Client: My target is a hemerythrin family protein from a Gammaproteobacteria bacterium, with this sequence: MGDNSDTGDTTLISWDETDNLNVGEMDSQHQRLFALVNNLHQAMASPHGIDAVSRALEELVDFTRIHFATEEALMTRYAYPDYAKHREEHQVLLQDVGQLLQRFHDGDVLISFAIELDLEAWALRHIEVSDKPLATFLNTKGVF

The starting nanobody is: EVQLVESGGGLVQAGGSLRLSCVASGITVSESVLAWYRQPPGNERDWVATIYRRVTDYADSVKGRFTVSRDNAKNTLYLQMNSLEPEDTATYYCWDLDNQIWGQGTLVTVSS

Predicted complex (target, then binder):
Amino acid sequence: MGDNSDTGDTTLISWDETDNLNVGEMDSQHQRLFALVNNLHQAMASPHGIDAVSRALEELVDFTRIHFATEEALMTRYAYPDYAKHREEHQVLLQDVGQLLQRFHDGDVLISFAIELDLEAWALRHIEVSDKPLATFLNTKGVF
Amino acid sequence: EVQLVESGGGLVQAGGSLRLSCVASGITVSESVLAWYRQPPGNERDWVATIYRRVTDYADSVKGRFTVSRDNAKNTLYLQMNSLEPEDTATYYCWDLDNQIWGQGTLVTVSS
């Protein structure tokens, strides 16, 4: 599968060390999330058809659930004060990408390719607004 | 009511293998985000692995040695642990995201 992106010329989101939040589990999963978003972006730009987009989108949705599960376990374990607000944001973000998946399966998204979730904003907004404060809190608890 | 019951822990020599089980009731494991965590003696709970549908993720310390899987007919989550090291000694817990429920844990002791 040519999803290793050796060329690197169609990357929507570039991860680098300034994106680190200094919590290893979160940083590792954020890197994987960025790779999955880039994979979906490349599949949507490809003339090779519906199966590649379907697989990339399903992987993104499934991993997003895994990533949010990790964060919610950390928040619960360390009694994060903003847990309810952060979890609510997880639910909104899951709904965004889930609706994209549903519209794709209904045939709506492929009709124009111009109708898509802003994948860059979707991924980066959560990290900057919600994950960065969580990571800072976790660092105060000795979690790196 | 949701319940998770871990089993399969025990004493094993370094380099050995164990398979842990987490039997679920009140949820359907094939539709759930489920994870394994572990708590080494005197330490905090650490994430080990998560599974949802066809996607898995693993902590770096266990990649290549541990495999999470499930048996939908038995409504059971598994953790296959190979090439065990003394550092893997911990109480292992399964966890359900949607209900935020932990199991009671099963102790794994790896002797050198």

How does it sit on the target?

Consultant: It has no reliably predicted position. All structures and binding effects here come from a computer model's assessment of the interface, not from measurement. Residues are numbered sequentially along each chain, without an antibody scheme. Each round is compared with the reference, the best design so far.

Client: What does swapping the binder's Tyr52 to Asp do?

Consultant: It ranks lower than the start. This CDR2 position trades a broad aromatic ring for a short acid, but neither version has a dependable pose to explain the drop.

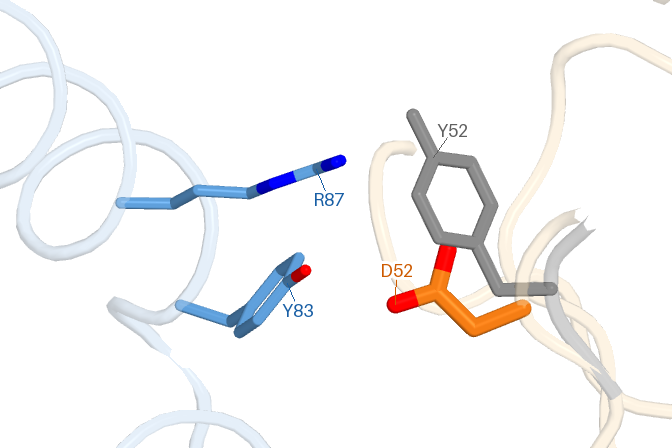
Tyr52 to Asp is shown with the old binder overlaid on the new pose, the old side chain gray, the new one orange and target Tyr83 and Arg87 blue. Here and below, any dashes link polar atoms that lie close in one sampled model; the discussion ignores those that don't recur across predictions.

Client: And Thr50 to Tyr together with Tyr52 to Asp?

Consultant: That also ranks lower. Adding a ring nearby in CDR2 does not rescue the Asp52 design, whose placement stays uncertain.

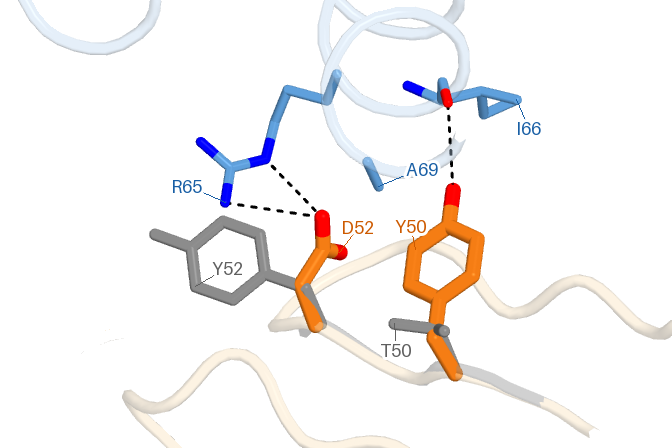
Thr50 to Tyr and Tyr52 to Asp are overlaid on the new pose, beside target Arg65, Ile66 and Ala69.

Client: What about Arg53 to Gln?

Consultant: The design ranks lower. Glutamine keeps this CDR2 side chain polar but removes its positive charge. The charge may matter, though no trustworthy pose identifies a partner at this stage.

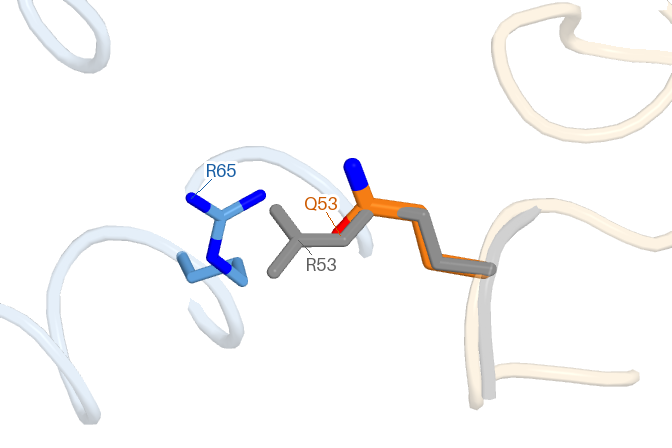
Arg53 to Gln is overlaid on the new pose, with target Arg65.

Client: Suppose Val33 to Tyr comes with Asp57 to Ala?

Consultant: Together they rank lower. CDR1 gains bulk and CDR2 loses an acid, and with the binder still unplaced, neither swap can be singled out.

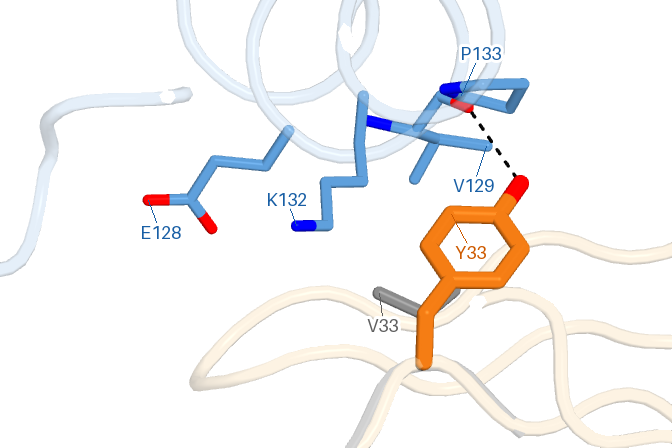
Val33 to Tyr is overlaid on the new pose, with target Glu128, Val129, Lys132 and Pro133.

Client: How do Ile51 to Trp and Arg54 to Leu fare?

Consultant: This round ranks lower too. CDR2 becomes greasier and less positive without finding a definite site.

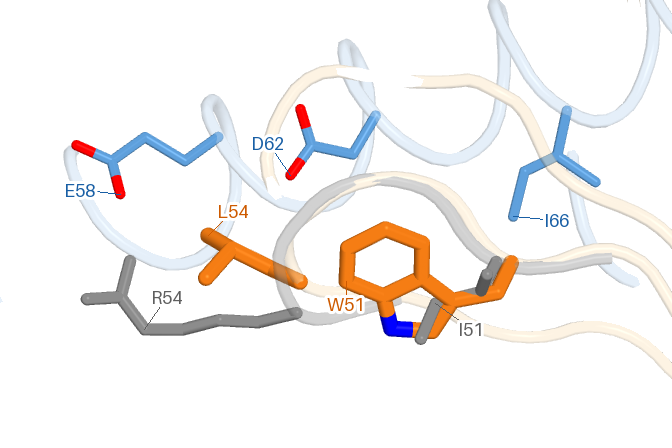
Ile51 to Trp and Arg54 to Leu appear with target Glu58, Asp62 and Ile66.

Client: In CDR3, what about Asp98 to Trp with Gln100 to Asn?

Consultant: The pair ranks lower. A large ring replaces an acid and an amide side chain shortens, but the pose is too uncertain to say why that hurts.

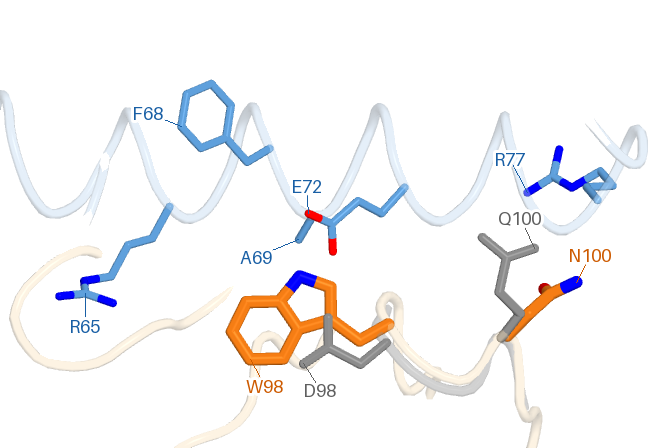
Asp98 to Trp and Gln100 to Asn are overlaid on the new pose, with target Arg65, Phe68, Ala69, Glu72 and Arg77.

Client: And Val33 to Tyr with Trp95 to Glu?

Consultant: Again the variant ranks lower. CDR1 gains a ring while CDR3 gives one up for a negative charge, and no clear docking emerges.

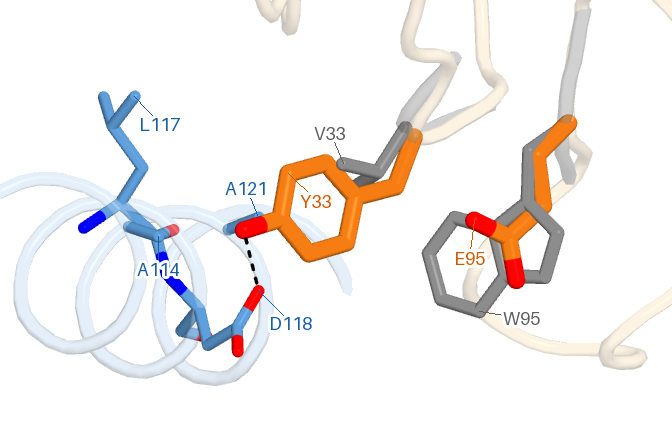
Val33 to Tyr and Trp95 to Glu are overlaid on the new pose, with target Ala114, Leu117, Asp118 and Ala121.

Client: What does Thr50 to Ile do alone?

Consultant: It ranks about level with the start. The binder now has a defined pose, with Ile50 against target Ile66. Replacing a hydroxyl with hydrocarbon plausibly suits that nonpolar neighbour, but it brings no clear gain, so the swap is not kept.

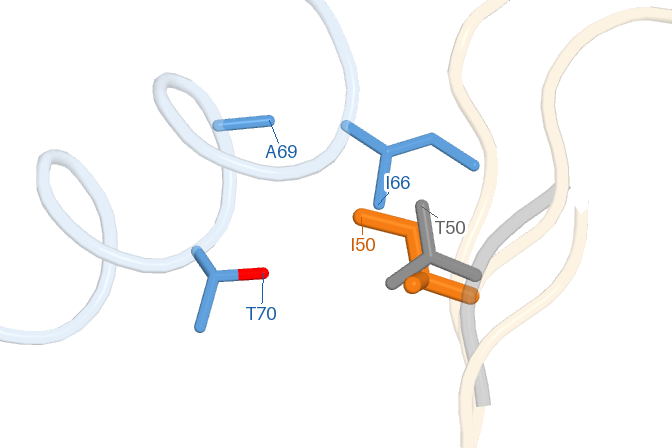
Thr50 to Ile appears with target Ile66, Ala69 and Thr70.

Client: How about Leu97 to Lys plus Asp98 to Trp?

Consultant: That combination ranks lower. CDR3 becomes bulkier and more positive, with no reliable contacts to account for the result.

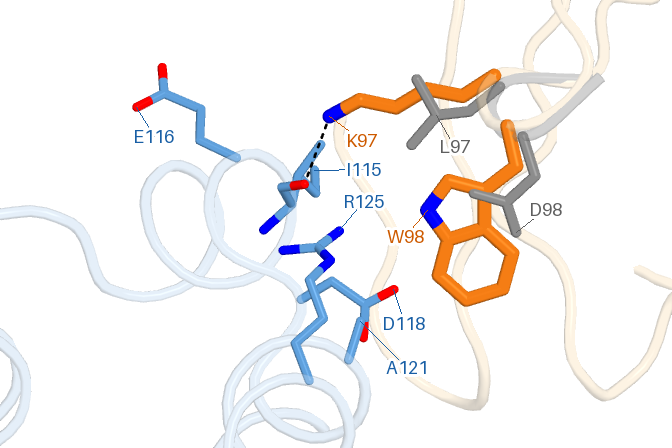
Leu97 to Lys and Asp98 to Trp are overlaid on the new pose, with target Ile115, Glu116, Asp118, Ala121 and Arg125.

Client: What happens with Tyr52 to Lys?

Consultant: It ranks lower, and the pose stays unresolved. Both charges have now done worse than tyrosine here, which suggests that losing the ring is the problem.

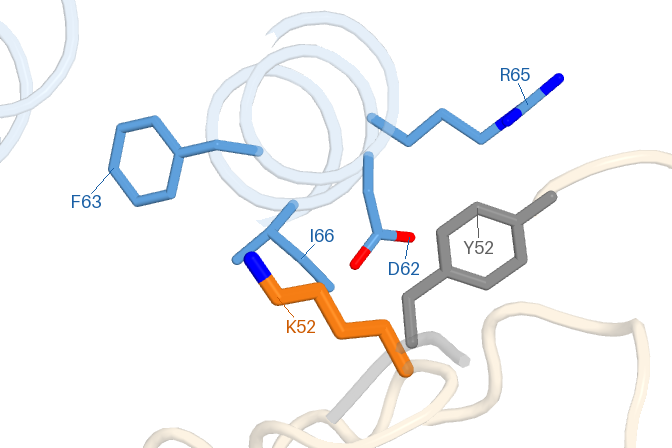
Tyr52 to Lys appears with target Asp62, Phe63, Arg65 and Ile66.

Client: And Trp95 to Ser with Leu97 to Ile?

Consultant: This design ranks higher and becomes the reference, carrying both CDR3 swaps forward. Unlike the start, it settles in a definite place on the target's helices. Ile97 rests against target Ala69, a natural pairing of nonpolar groups, while Ser95 makes no consistent contact. Either the reshaped side chain at 97 or the reduced bulk at 95 could help the loop fit; this round cannot separate them.

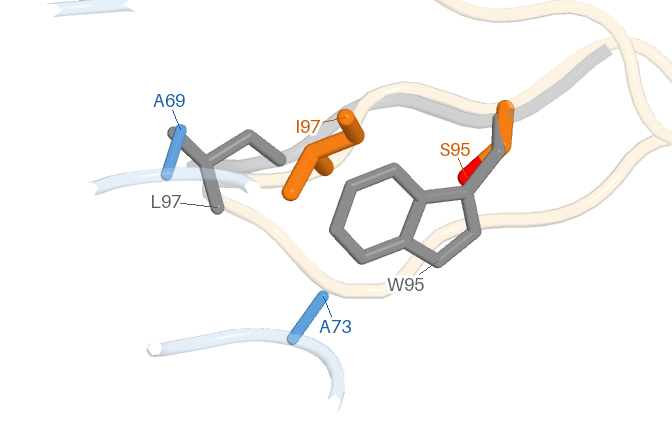
Trp95 to Ser and Leu97 to Ile are overlaid on the new pose, with target Ala69 and Ala73.

Client: From there, what do Arg53 to Phe and Thr56 to Gln do?

Consultant: They rank far lower. In the reference, Arg53 lies against target Asp62 and forms a salt bridge with it, while Thr56, also in CDR2, has a backbone hydrogen bond to target Arg32. The variant loses its defined pose. Phenylalanine cannot supply the charge, whereas a backbone bond depends less on the side chain, so I suspect position 53, although neither swap is isolated.

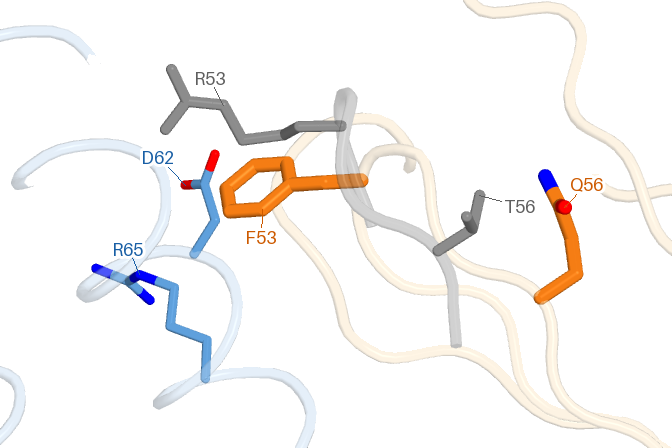
Arg53 to Phe and Thr56 to Gln appear with target Asp62 and Arg65.

Client: What about Tyr52 to Lys combined with Asp98 to Gln?

Consultant: That ranks far lower as well. The reference's Tyr52 spreads across target Asp62, Arg65 and Ile66, and its Asp98 forms a salt bridge with that same arginine. After the swaps, the binder cannot be placed reliably. Putting a positive charge near Arg65 while neutralizing its acidic partner probably makes a poor electrostatic match, on top of losing the ring.

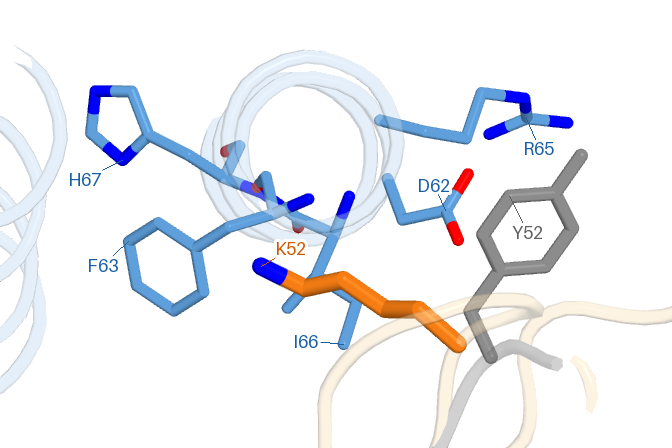
Tyr52 to Lys is overlaid on the earlier design's pose, with target Asp62, Phe63, Arg65, Ile66 and His67.

Client: How does Ile97 to Ala do?

Consultant: It ranks higher and is kept in the new reference. Alanine only grazes target Ala69, where isoleucine sat snugly, and binder Val33 loses its packing there too. Meanwhile, binder Tyr52 gains a hydrogen bond to target Arg65. The smaller side chain may let the binder seat itself differently, so less contact at one spot can accompany a better predicted interface overall.

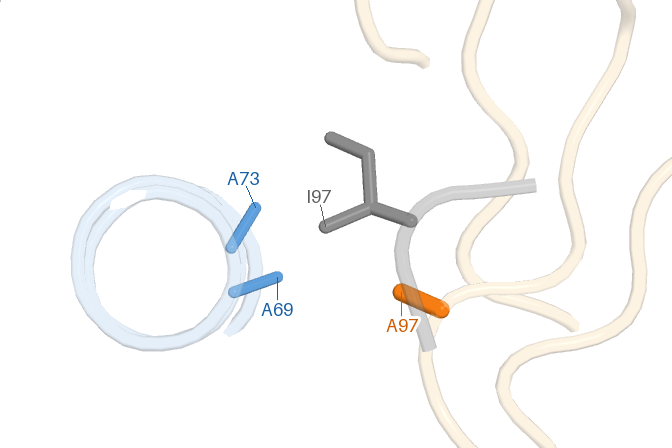
Ile97 to Ala appears with target Ala69 and Ala73.

Client: And Ile51 to Val with Asp57 to Asn?

Consultant: The result ranks far lower, conservative as both CDR2 swaps look. Residue 51 just brushes target Ile66 either way. Asp57, however, has a hydrogen bond to target Gln29 and a salt bridge with target Arg32. Asparagine keeps the packing against target Phe63, but loses the Gln29 bond and offers Arg32 only a hydrogen bond. The missing charge is the likelier cause, though Val51 may contribute.

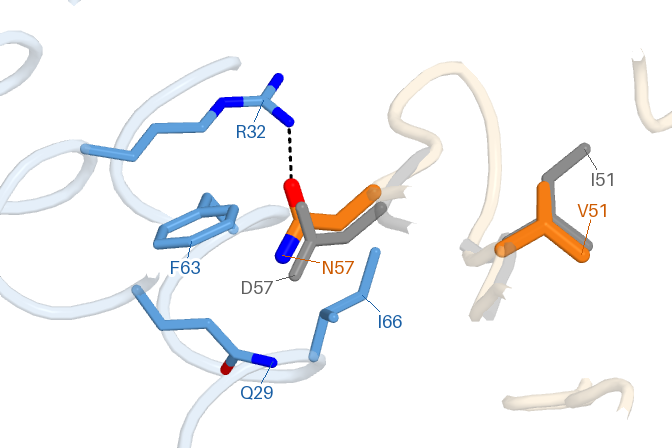
Ile51 to Val and Asp57 to Asn appear with target Gln29, Arg32, Phe63 and Ile66.

Client: What comes of Tyr52 to Phe with Ser95 to Trp?

Consultant: The pair ranks higher, and both join the reference. Phe52 gives up the hydrogen bond to target Arg65 but still covers Asp62, Arg65 and Ile66, suggesting that the ring matters more than the hydroxyl. The restored Trp95 lies over target Ala69 and Ala73, where serine had no lasting contact; their small side chains plausibly leave room for a broad ring. Neither swap earns sole credit, but removing Trp95 earlier may not have been what helped then.

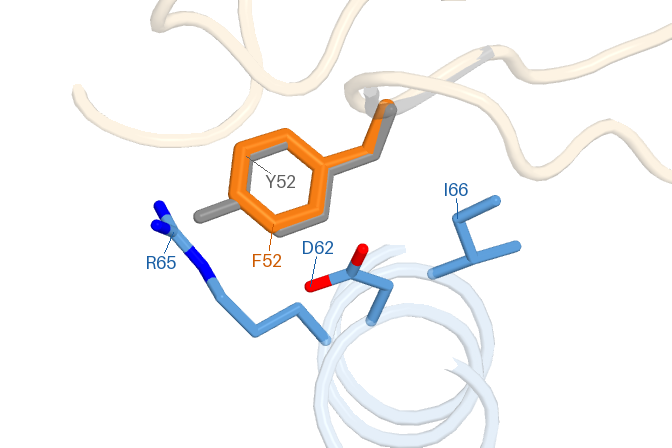
Tyr52 to Phe appears with target Asp62, Arg65 and Ile66.

Client: Which design is best overall?

Consultant: That latest reference: EVQLVESGGGLVQAGGSLRLSCVASGITVSESVLAWYRQPPGNERDWVATIFRRVTDYADSVKGRFTVSRDNAKNTLYLQMNSLEPEDTATYYCWDADNQIWGQGTLVTVSS

It ranks far higher than the start and has a confidently predicted interface, yet its only net swaps are Tyr52 to Phe and Leu97 to Ala.

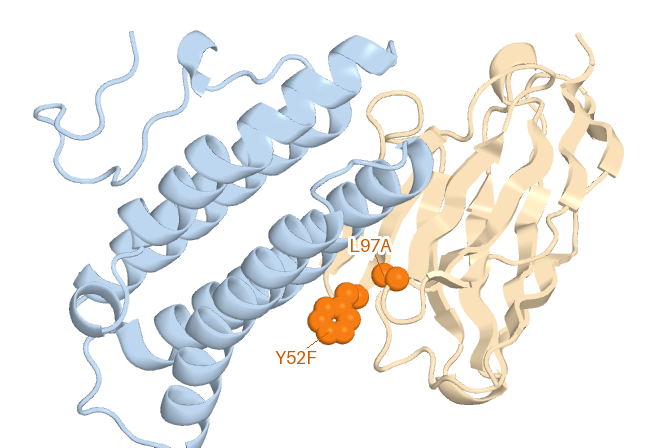
The whole final complex shows the target in pale blue, the binder in pale orange and side chains that differ from the start as orange spheres.

Client: So what does this target want from a binder?

Consultant: The predictions favor nonpolar packing on its helices, bordered by matched charges. The binder does best with an aromatic ring at 52 over target Asp62, Arg65 and Ile66, and with tryptophan at 95 over target Ala69 and Ala73, alongside a small alanine at 97. Binder Thr50 and Val55 also meet target Ile66, and Val33 meets target Arg65.

For charge, they favor a positive side chain at 53 facing target Asp62, and acids at 57 and 98 facing target Arg32 and Arg65. Binder Thr56 and Gln100 add hydrogen bonds to target Arg32 and Tyr83. In the framework, Glu44 pairs with target Arg77 and Trp47 leans on target Glu25, though no round tests those two.

They argue against a charge at 52 and against neutralizing 53, 57 or 98, with the caution that the evidence for 57 and 98 comes only from paired swaps.